The target is a DUF3173 family protein from Streptococcaceae.

Target sequence: MIILVDKNDLMQLTGYSKTQSQNLIRRAKEKLVLEGLDWYKNKAIGRVPILAVEEILGYPIRNDTIEDVEKVG

Starting nanobody, numbered sequentially along the chain: QVQLQESGGGSVQAGGSLKLSCAASGRTDSITNYGWFRQAPGQDREFVATIFKSGRTRYADSVKGRFTISRDNAKNTGYLQMNSLKPEDTAVYYCAAWAFFSDDIDSLQSYWGQGTQVTVSS

Here is the predicted structure of the unmutated complex.
């Protein structure tokens, strides 16, 4: 199952600023395009797989349960 | 830059407790989160726990309920309280910290301590 996060989810999960979280979403989209997922070129997409974010950061950020992430959103 | 120094490692019998410390110095105001990783002989380094600036924590399944990560921002120090230790917890424990020096994601830097040995005998 793929957990998707937007900038607001990232701010709550990490405590990062709005700008840092927006930049993280953008970097994750760029990474996914390099991996062949061309739909992430679409500027209207604001949610990315949490695993793509965690690969950029080098540490896990997701809550221990999927329900916690959904309630945050 | 940021420098990290671990302390508190040592030897303990199974069921015992240890508390690790990670003292940060330098540009500590930029630290977003602290983490602990460990590496047992012949194994890859594994995630143990992290604590975010928000206070939220995340643990590896193998340590949940036994280990508690915390931070004291006034002392720029992260902690790992390890209770109910098992022989499989034997490893070198590494403190890590992540810091942003601007809003650019490329400014995210990771810093690592030298490691502290934890040995749990049965």
């Amino acid at each position: 199952m793929i957990i998707l996060v937007d900038k607001n989810d990232l701010m709550q999960l990490t405590g990062y600023s709005k700008t840092q979280s927006q930049n993280l979403i953008r970097r994750a989209k760029e990474k996914l395009v390099l991996e062949g997922l061309d739909w992430y070129k679409n500027k209207a997409i604001g949610r990315v797989p949490i695993l793509a974010v965690e690969e950029i950061l080098g540490y896990p950020i997701r809550n221990d349960t999927i329900e916690d992430v959904e309630k945050v959103g | 830059q940021v420098q990290l120094q671990e302390s508190g490692g040592g030897s303990v019998q199974a069921g015992g407790s240890l508390k690790l410390s990670c003292a940060a110095s330098g540009r500590t105001d930029s630290i977003t989160n602290y983490g602990w990783f460990r590496q047992a002989p012949g194994q890859d380094r594994e995630f143990v726990a992290t604590i975010f600036k928000s206070g939220r924590t995340r643990y590896a399944d193998s340590v949940k309920g036994r280990f508690t990560i915390s931070r004291d921002n006034a002392k720029n120090t992260g902690y790992l309280q390890m209770n109910s230790l098992k022989p499989e917890d034997t490893a070198v424990y590494y403190c890590a910290a992540w810091a942003f020096f601007s809003d650019d994601i490329d400014s995210l830097q990771s810093y690592w301590g030298q490691g502290t040995q934890v040995t749990v005998s049965s």

Every structure and every effect on binding described here is a computer prediction, not a measurement.

Problem: Round 1 makes Arg56→Asn in the binder's CDR2. Is the predicted effect beneficial, detrimental or neutral?

Solution: Neutral. The model cannot place the binder reliably with either the long, charged side chain or the short amide, so there are no contacts to compare. The starting design remains the running best.

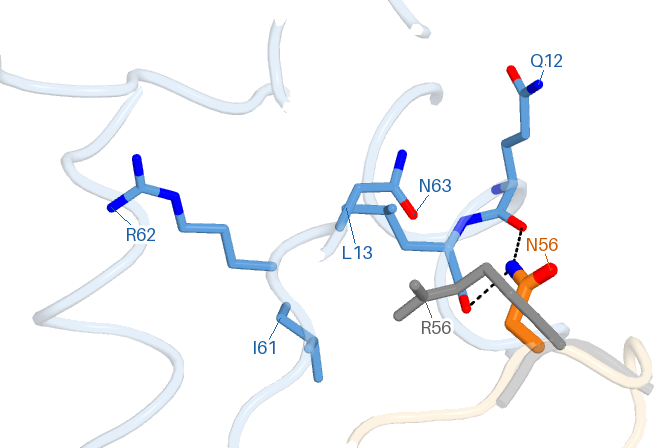
Arg56→Asn, with the old side chain gray, the new one orange, and target residues including Leu13, Ile61 and Asn63 blue. Here and below, any dashes link polar atoms that lie close in one sampled model; the discussion ignores those that don't recur across predictions.

Problem: With Asn33→Tyr in CDR1 and Arg56→Asn, is the binder predicted to bind more or less avidly than the running best?

Solution: Less avidly, so both are dropped. Since Asn56 alone changed little, the bulky tyrosine is the likely cause, but the placement is still too uncertain to show why.

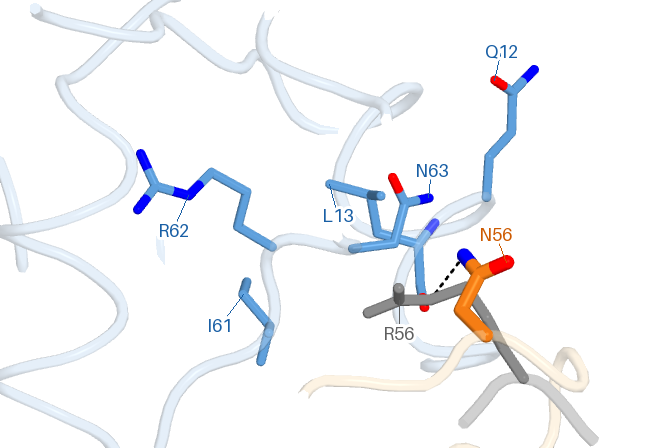
Arg56→Asn with target Gln12, Leu13, Ile61 and Asn63.

Problem: True or false: Arg58→His in CDR2 weakens predicted binding.

Solution: False; it barely shifts, and the substitution is not kept. A defined pose does emerge, with His58 resting on target Pro60 and hydrogen-bonding to target Asp64, but these contacts bring no clear advantage.

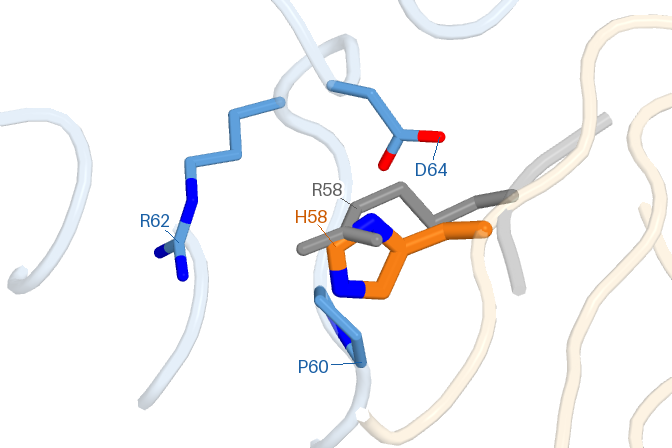
Arg58→His with target Pro60, Arg62 and Asp64.

Problem: Is the Arg58→Val variant worth pursuing for binding?

Solution: Yes, it is predicted to bind far better and becomes the running best. Where the arginine design has no reliable placement, Val58 lies against the target loop from Pro60 to Asn63. A compact, nonpolar side chain plausibly suits proline and isoleucine, and losing the positive charge near target Arg62 may help, though histidine shows that removing arginine is not enough.

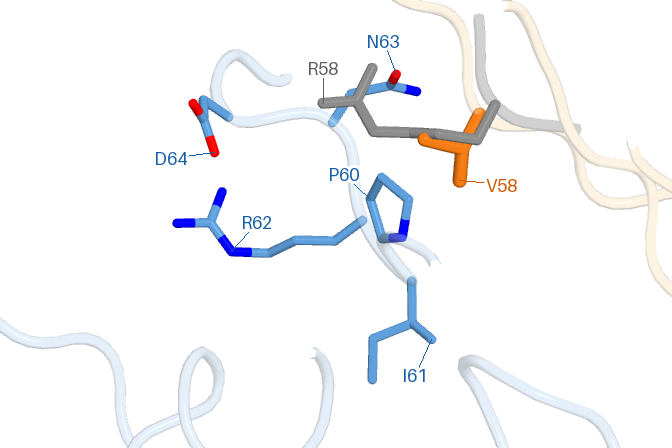
Arg58→Val with target Pro60 through Asp64.

Problem: Choose a label for the predicted effect of Asp106→Gly in CDR3: beneficial, detrimental or neutral.

Solution: Neutral, and it is not kept. Asp106 forms a salt bridge with target Arg27, which glycine only grazes. The charge pair apparently adds little, as is common when water competes for both partners.

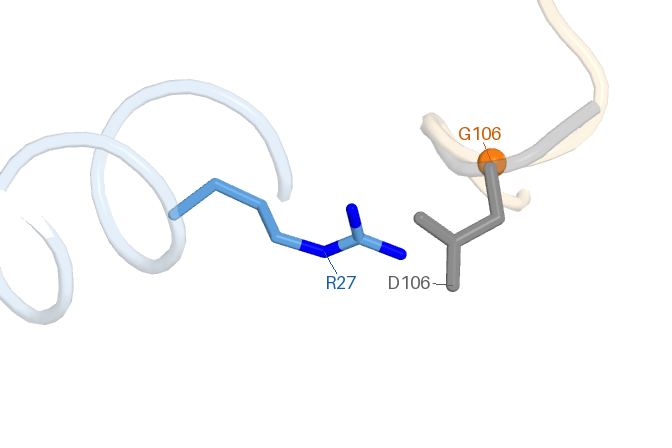
Asp106→Gly with target Arg27.

Problem: Should we expect Phe52→Ser in CDR2 to bind more or less avidly than the running best?

Solution: Less avidly, so Phe52 stays. Its ring lies against target Thr14, Tyr59 and Ile61, whereas serine just brushes Thr14. Binder Trp98 gains a hydrogen bond to the backbone of target Leu57, but binder Arg56 loses one to that of Leu13. A polar hydroxyl may be poorly suited to this largely nonpolar spot.

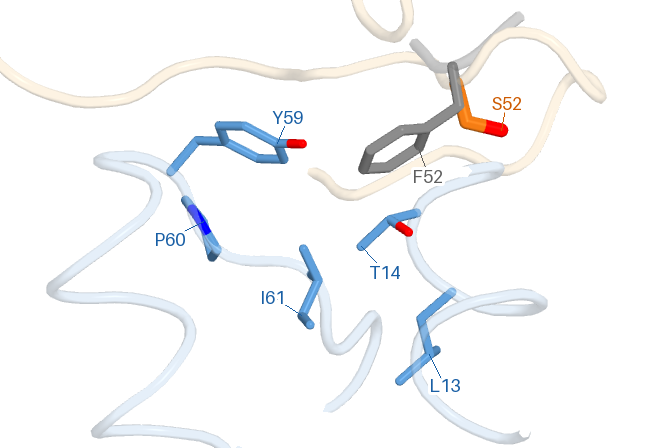
Phe52→Ser with target Thr14, Tyr59 and Ile61.

Problem: True or false: Asn33→Ala together with Phe100→Leu in CDR3 weakens predicted binding.

Solution: True, by a wide margin, and the pair is dropped. In the running best, Asn33 touches and hydrogen-bonds to target Tyr59, while Phe100 meets target Tyr16 and Gln20. With both trimmed, the model no longer settles on a pose, and neither substitution can be singled out.

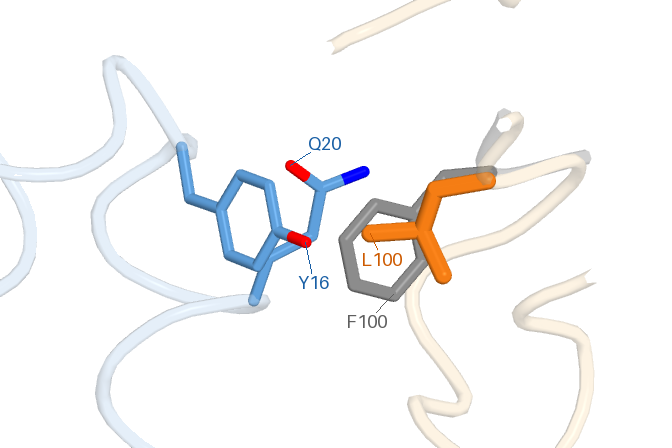
Phe100→Leu with target Tyr16 and Gln20.

Problem: Are the binder substitutions Tyr59→Phe in CDR2 and Ser102→Gln in CDR3 worth pursuing together?

Solution: Not for binding, which is predicted to stay about the same. Binder residue 59 hydrogen-bonds to target Asn63 through its backbone, so that bond survives the loss of the hydroxyl. Residue 102 only skims target Gln20 in either form.

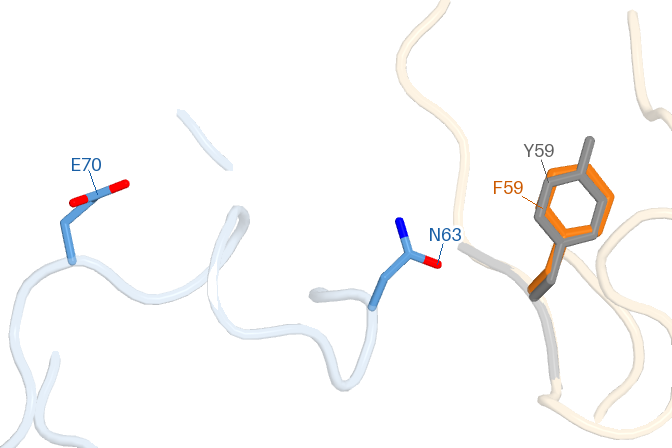
Binder Tyr59→Phe with target Asn63 and Glu70.

Problem: Is Leu108→Glu in CDR3 predicted to be beneficial, detrimental or neutral?

Solution: Detrimental, so Leu108 stays. Its nonpolar contact with target Leu57 gives way to a hydrogen bond from glutamate to target Tyr59. Binder Asn33 loses its own bond to that tyrosine, and binder Asp103 loses contacts with target Gln20 and Asn23. The new bond probably cannot repay these losses and the cost of bringing a charge near leucine.

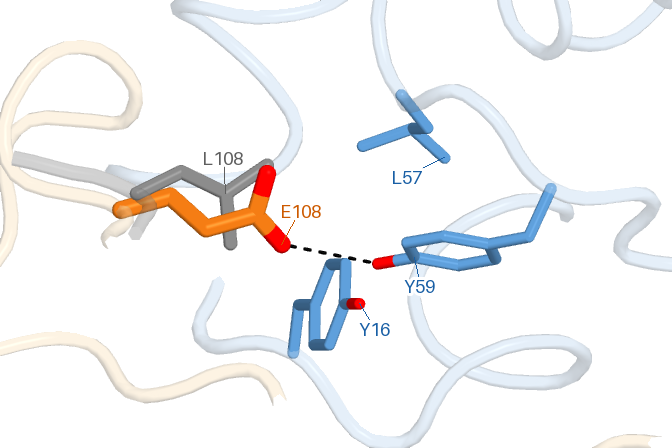
Leu108→Glu with target Tyr16, Leu57 and Tyr59.

Problem: Does Phe52→Trp with Ser102→Asp give more or less avid predicted binding than the running best?

Solution: Less avid, and both are dropped. Trp52 keeps the contacts with target Thr14, Tyr59 and Ile61 and adds a hydrogen bond to the Thr14 backbone, while binder Phe47 reaches target Tyr59. However, Asp102 makes no lasting contact, and neighboring Asp103 slips off target Gln20. Either the larger ring or the extra charge could be responsible.

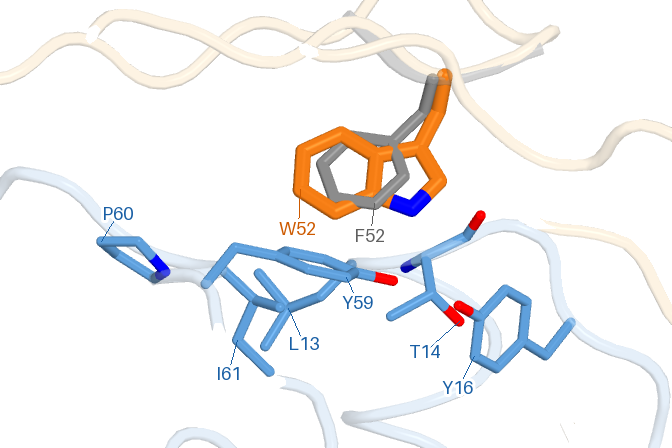
Phe52→Trp with target Thr14, Tyr59 and Ile61.

Problem: True or false: Asn33→Tyr with Phe100→Leu makes a weaker predicted binder.

Solution: True, much weaker, so neither is kept. The pose becomes unreliable, leaving no trustworthy replacement for the contacts of Asn33 with target Tyr59 or of Phe100 with target Tyr16 and Gln20. Crowding by Tyr33 would agree with round 2, but it is not isolated here.

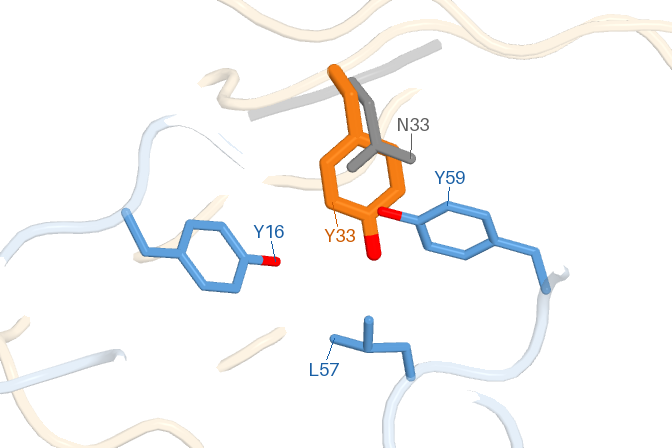
Asn33→Tyr with target Tyr16, Leu57 and Tyr59.

Problem: Is Phe52→Ala combined with Phe100→Leu worth pursuing for binding?

Solution: Yes, it is predicted to bind better and becomes the running best. Ala52 gives up most of the ring's contacts and only brushes target Thr14, while Leu100 still meets target Tyr16 and Gln20. Binder Trp98 gains a hydrogen bond to the backbone of target Leu57, and binder Asp103 gains one to Gln20. The smaller side chains may let CDR3 seat differently without introducing the hydroxyl of Ser52, but the credit belongs to the pair.

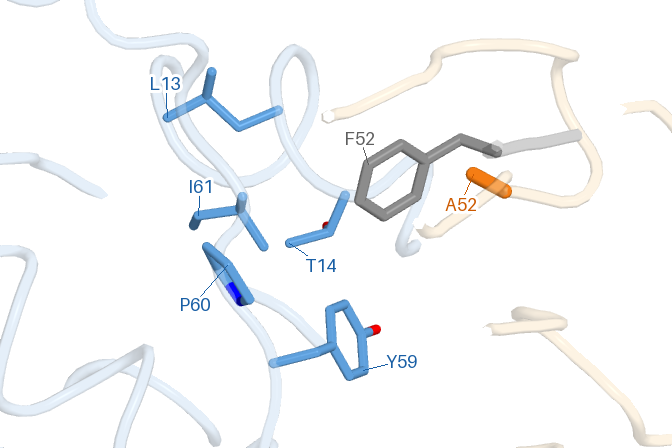
Phe52→Ala with target Thr14, Tyr59 and Ile61.

Problem: Label the predicted effect of Asn33→Leu with Leu100→Tyr: beneficial, detrimental or neutral?

Solution: Strongly detrimental, and the pair is dropped. Asn33 had been bonding to target Tyr59 and Leu100 touching target Tyr16 and Gln20; now the binder has no dependable placement. Added bulk at either site could be the cause.

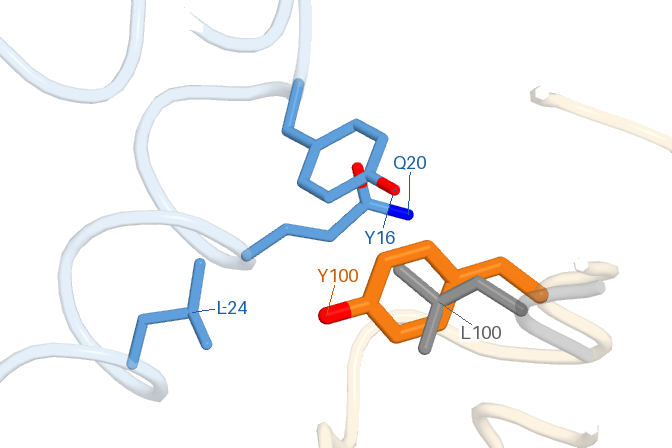
Leu100→Tyr with target Tyr16, Gln20 and Leu24.

Problem: Is the Leu100→Pro variant expected to bind more or less avidly than the running best?

Solution: Far less avidly, so Leu100 stays. Proline keeps the contact with target Tyr16 but not with Gln20. The two hydrogen bonds gained in round 12 disappear, although the backbone of binder Ser102 now bonds to target Gln20. Proline restricts the backbone and probably distorts CDR3.

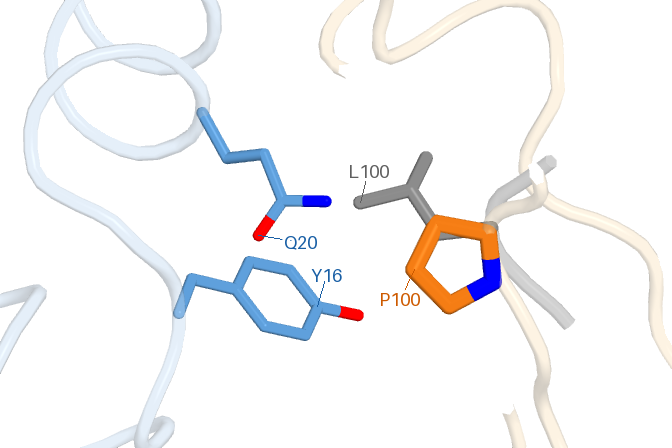
Leu100→Pro with target Tyr16 and Gln20.

Problem: True or false: Asp104→Gln with Leu108→Met, both in CDR3, weakens predicted binding.

Solution: True, so neither is kept. Gln104 hydrogen-bonds to target Asn23, which aspartate scarcely reached, and Met108 preserves the contact with target Leu57. The backbones of binder Ser102 and Ile105 gain bonds to target Gln20 and Asn23, respectively, while binder Asp103 loses its bonds to both. This reshuffling does not clearly explain the decline.

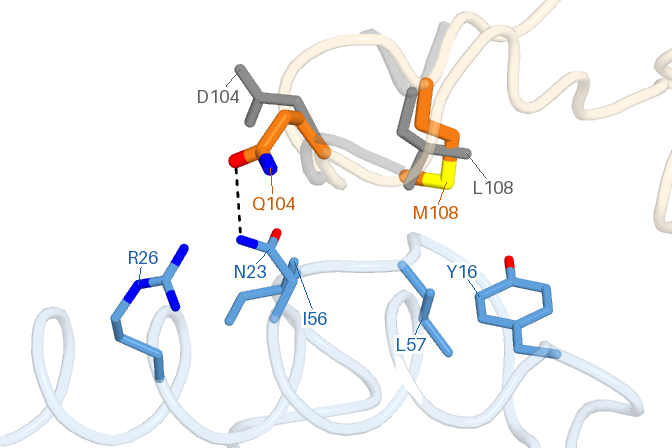
Leu108→Met and Asp104→Gln with target Asn23, Arg26, Ile56 and Leu57.

Problem: Is Asn33→Ala with Arg56→Asn worth pursuing for binding?

Solution: Yes, predicted binding improves, making this the running best. Ala33 loses the hydrogen bond to target Tyr59 but still touches it. Asn56 keeps arginine's contact with target Leu13 and its bonds to the Leu13 and Ile61 backbones, and adds one to target Asn63.

Binder Thr50 and Ser54 gain bonds to the backbones of target Pro60 and Gln12, respectively, and Ala52 settles against target Thr14. In exchange, binder Val58 leaves target Arg62 and Asn63, and binder Thr57 loses its backbone bond to Asn63. Shorter side chains may let CDR2 sit closer. Both substitutions appeared earlier without benefit, so the gain seems to depend on their pairing or on the surrounding residues.

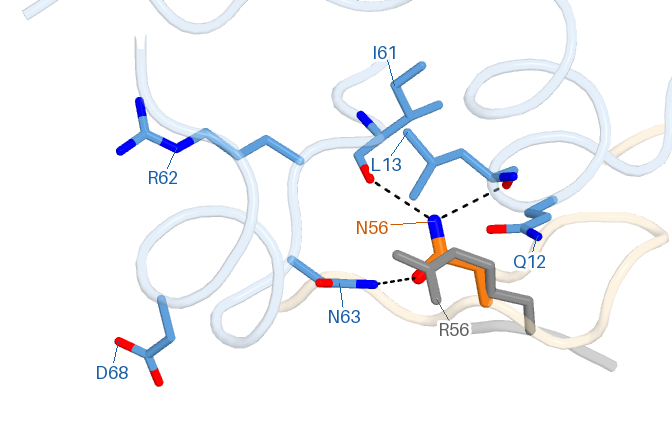
Arg56→Asn with target Gln12, Leu13, Ile61 and Asn63.

Problem: Are Val58→Ile and Leu108→Asp together predicted to be beneficial, detrimental or neutral?

Solution: Strongly detrimental, and both are dropped. Ile58 extends valine's contacts with target Pro60 and Ile61 to Arg62 and Asn63, while binder Trp98 and Ile105 pick up target Gly58 and Gln20, respectively. Asp108, however, only grazes target Ile56 and Leu57, where leucine sat against Leu57. Round 9 makes this acidic residue the likelier cause, though Ile58 is not tested alone.

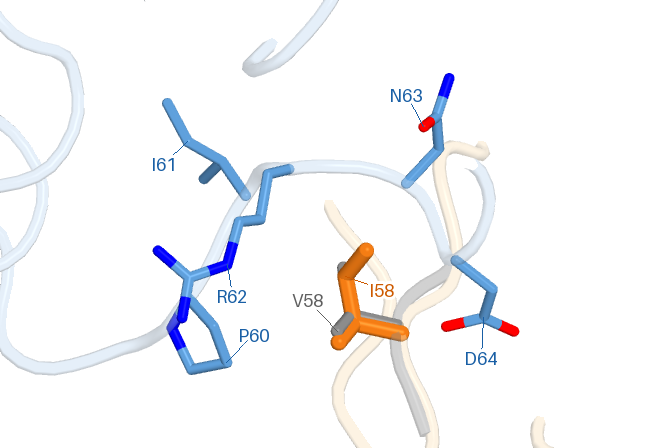
Val58→Ile with target Pro60 through Asp64.

The overall best design comes from round 16 and carries Asn33→Ala, Phe52→Ala, Arg56→Asn, Arg58→Val and Phe100→Leu. It has a confidently modelled interface and is predicted to bind far better than the start.

Final sequence: QVQLQESGGGSVQAGGSLKLSCAASGRTDSITAYGWFRQAPGQDREFVATIAKSGNTVYADSVKGRFTISRDNAKNTGYLQMNSLKPEDTAVYYCAAWALFSDDIDSLQSYWGQGTQVTVSS

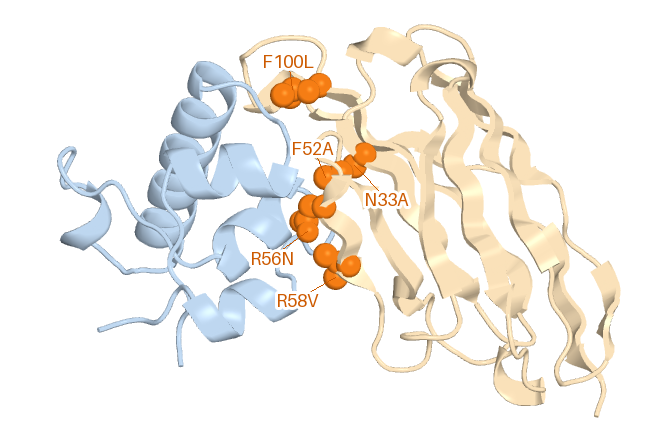
The final complex, with the target pale blue, the binder pale orange, and side chains that differ from the start as orange spheres.

The predictions favor a binder that covers the target's Tyr59–Ile61 loop with nonpolar surface. Valine at binder position 58 gives the clearest single gain, and Ala33, Phe47, Thr50 and Trp98 also lie against this loop. Short polar side chains at binder positions 50, 54 and 56 supply hydrogen bonds to the target backbone at Gln12, Leu13, Pro60 and Ile61. Alanine at 33 and 52 is favored only in combination with the other retained substitutions.

In CDR3, the predictions favor leucine at 100 against target Tyr16 and Gln20, and leucine at 108 against target Leu57. Binder Asp103 bonds to target Gln20 and Asn23, and Ile105 rests on Asn23 and Leu24. Salt bridges join binder Lys64 to target Asp64 and binder Asp106 to target Arg27, though the latter appears dispensable. The predictions argue against proline at 100, serine at 52, acidic residues at 108 and probably larger side chains at 33, and against assuming that an extra hydrogen bond makes a better design.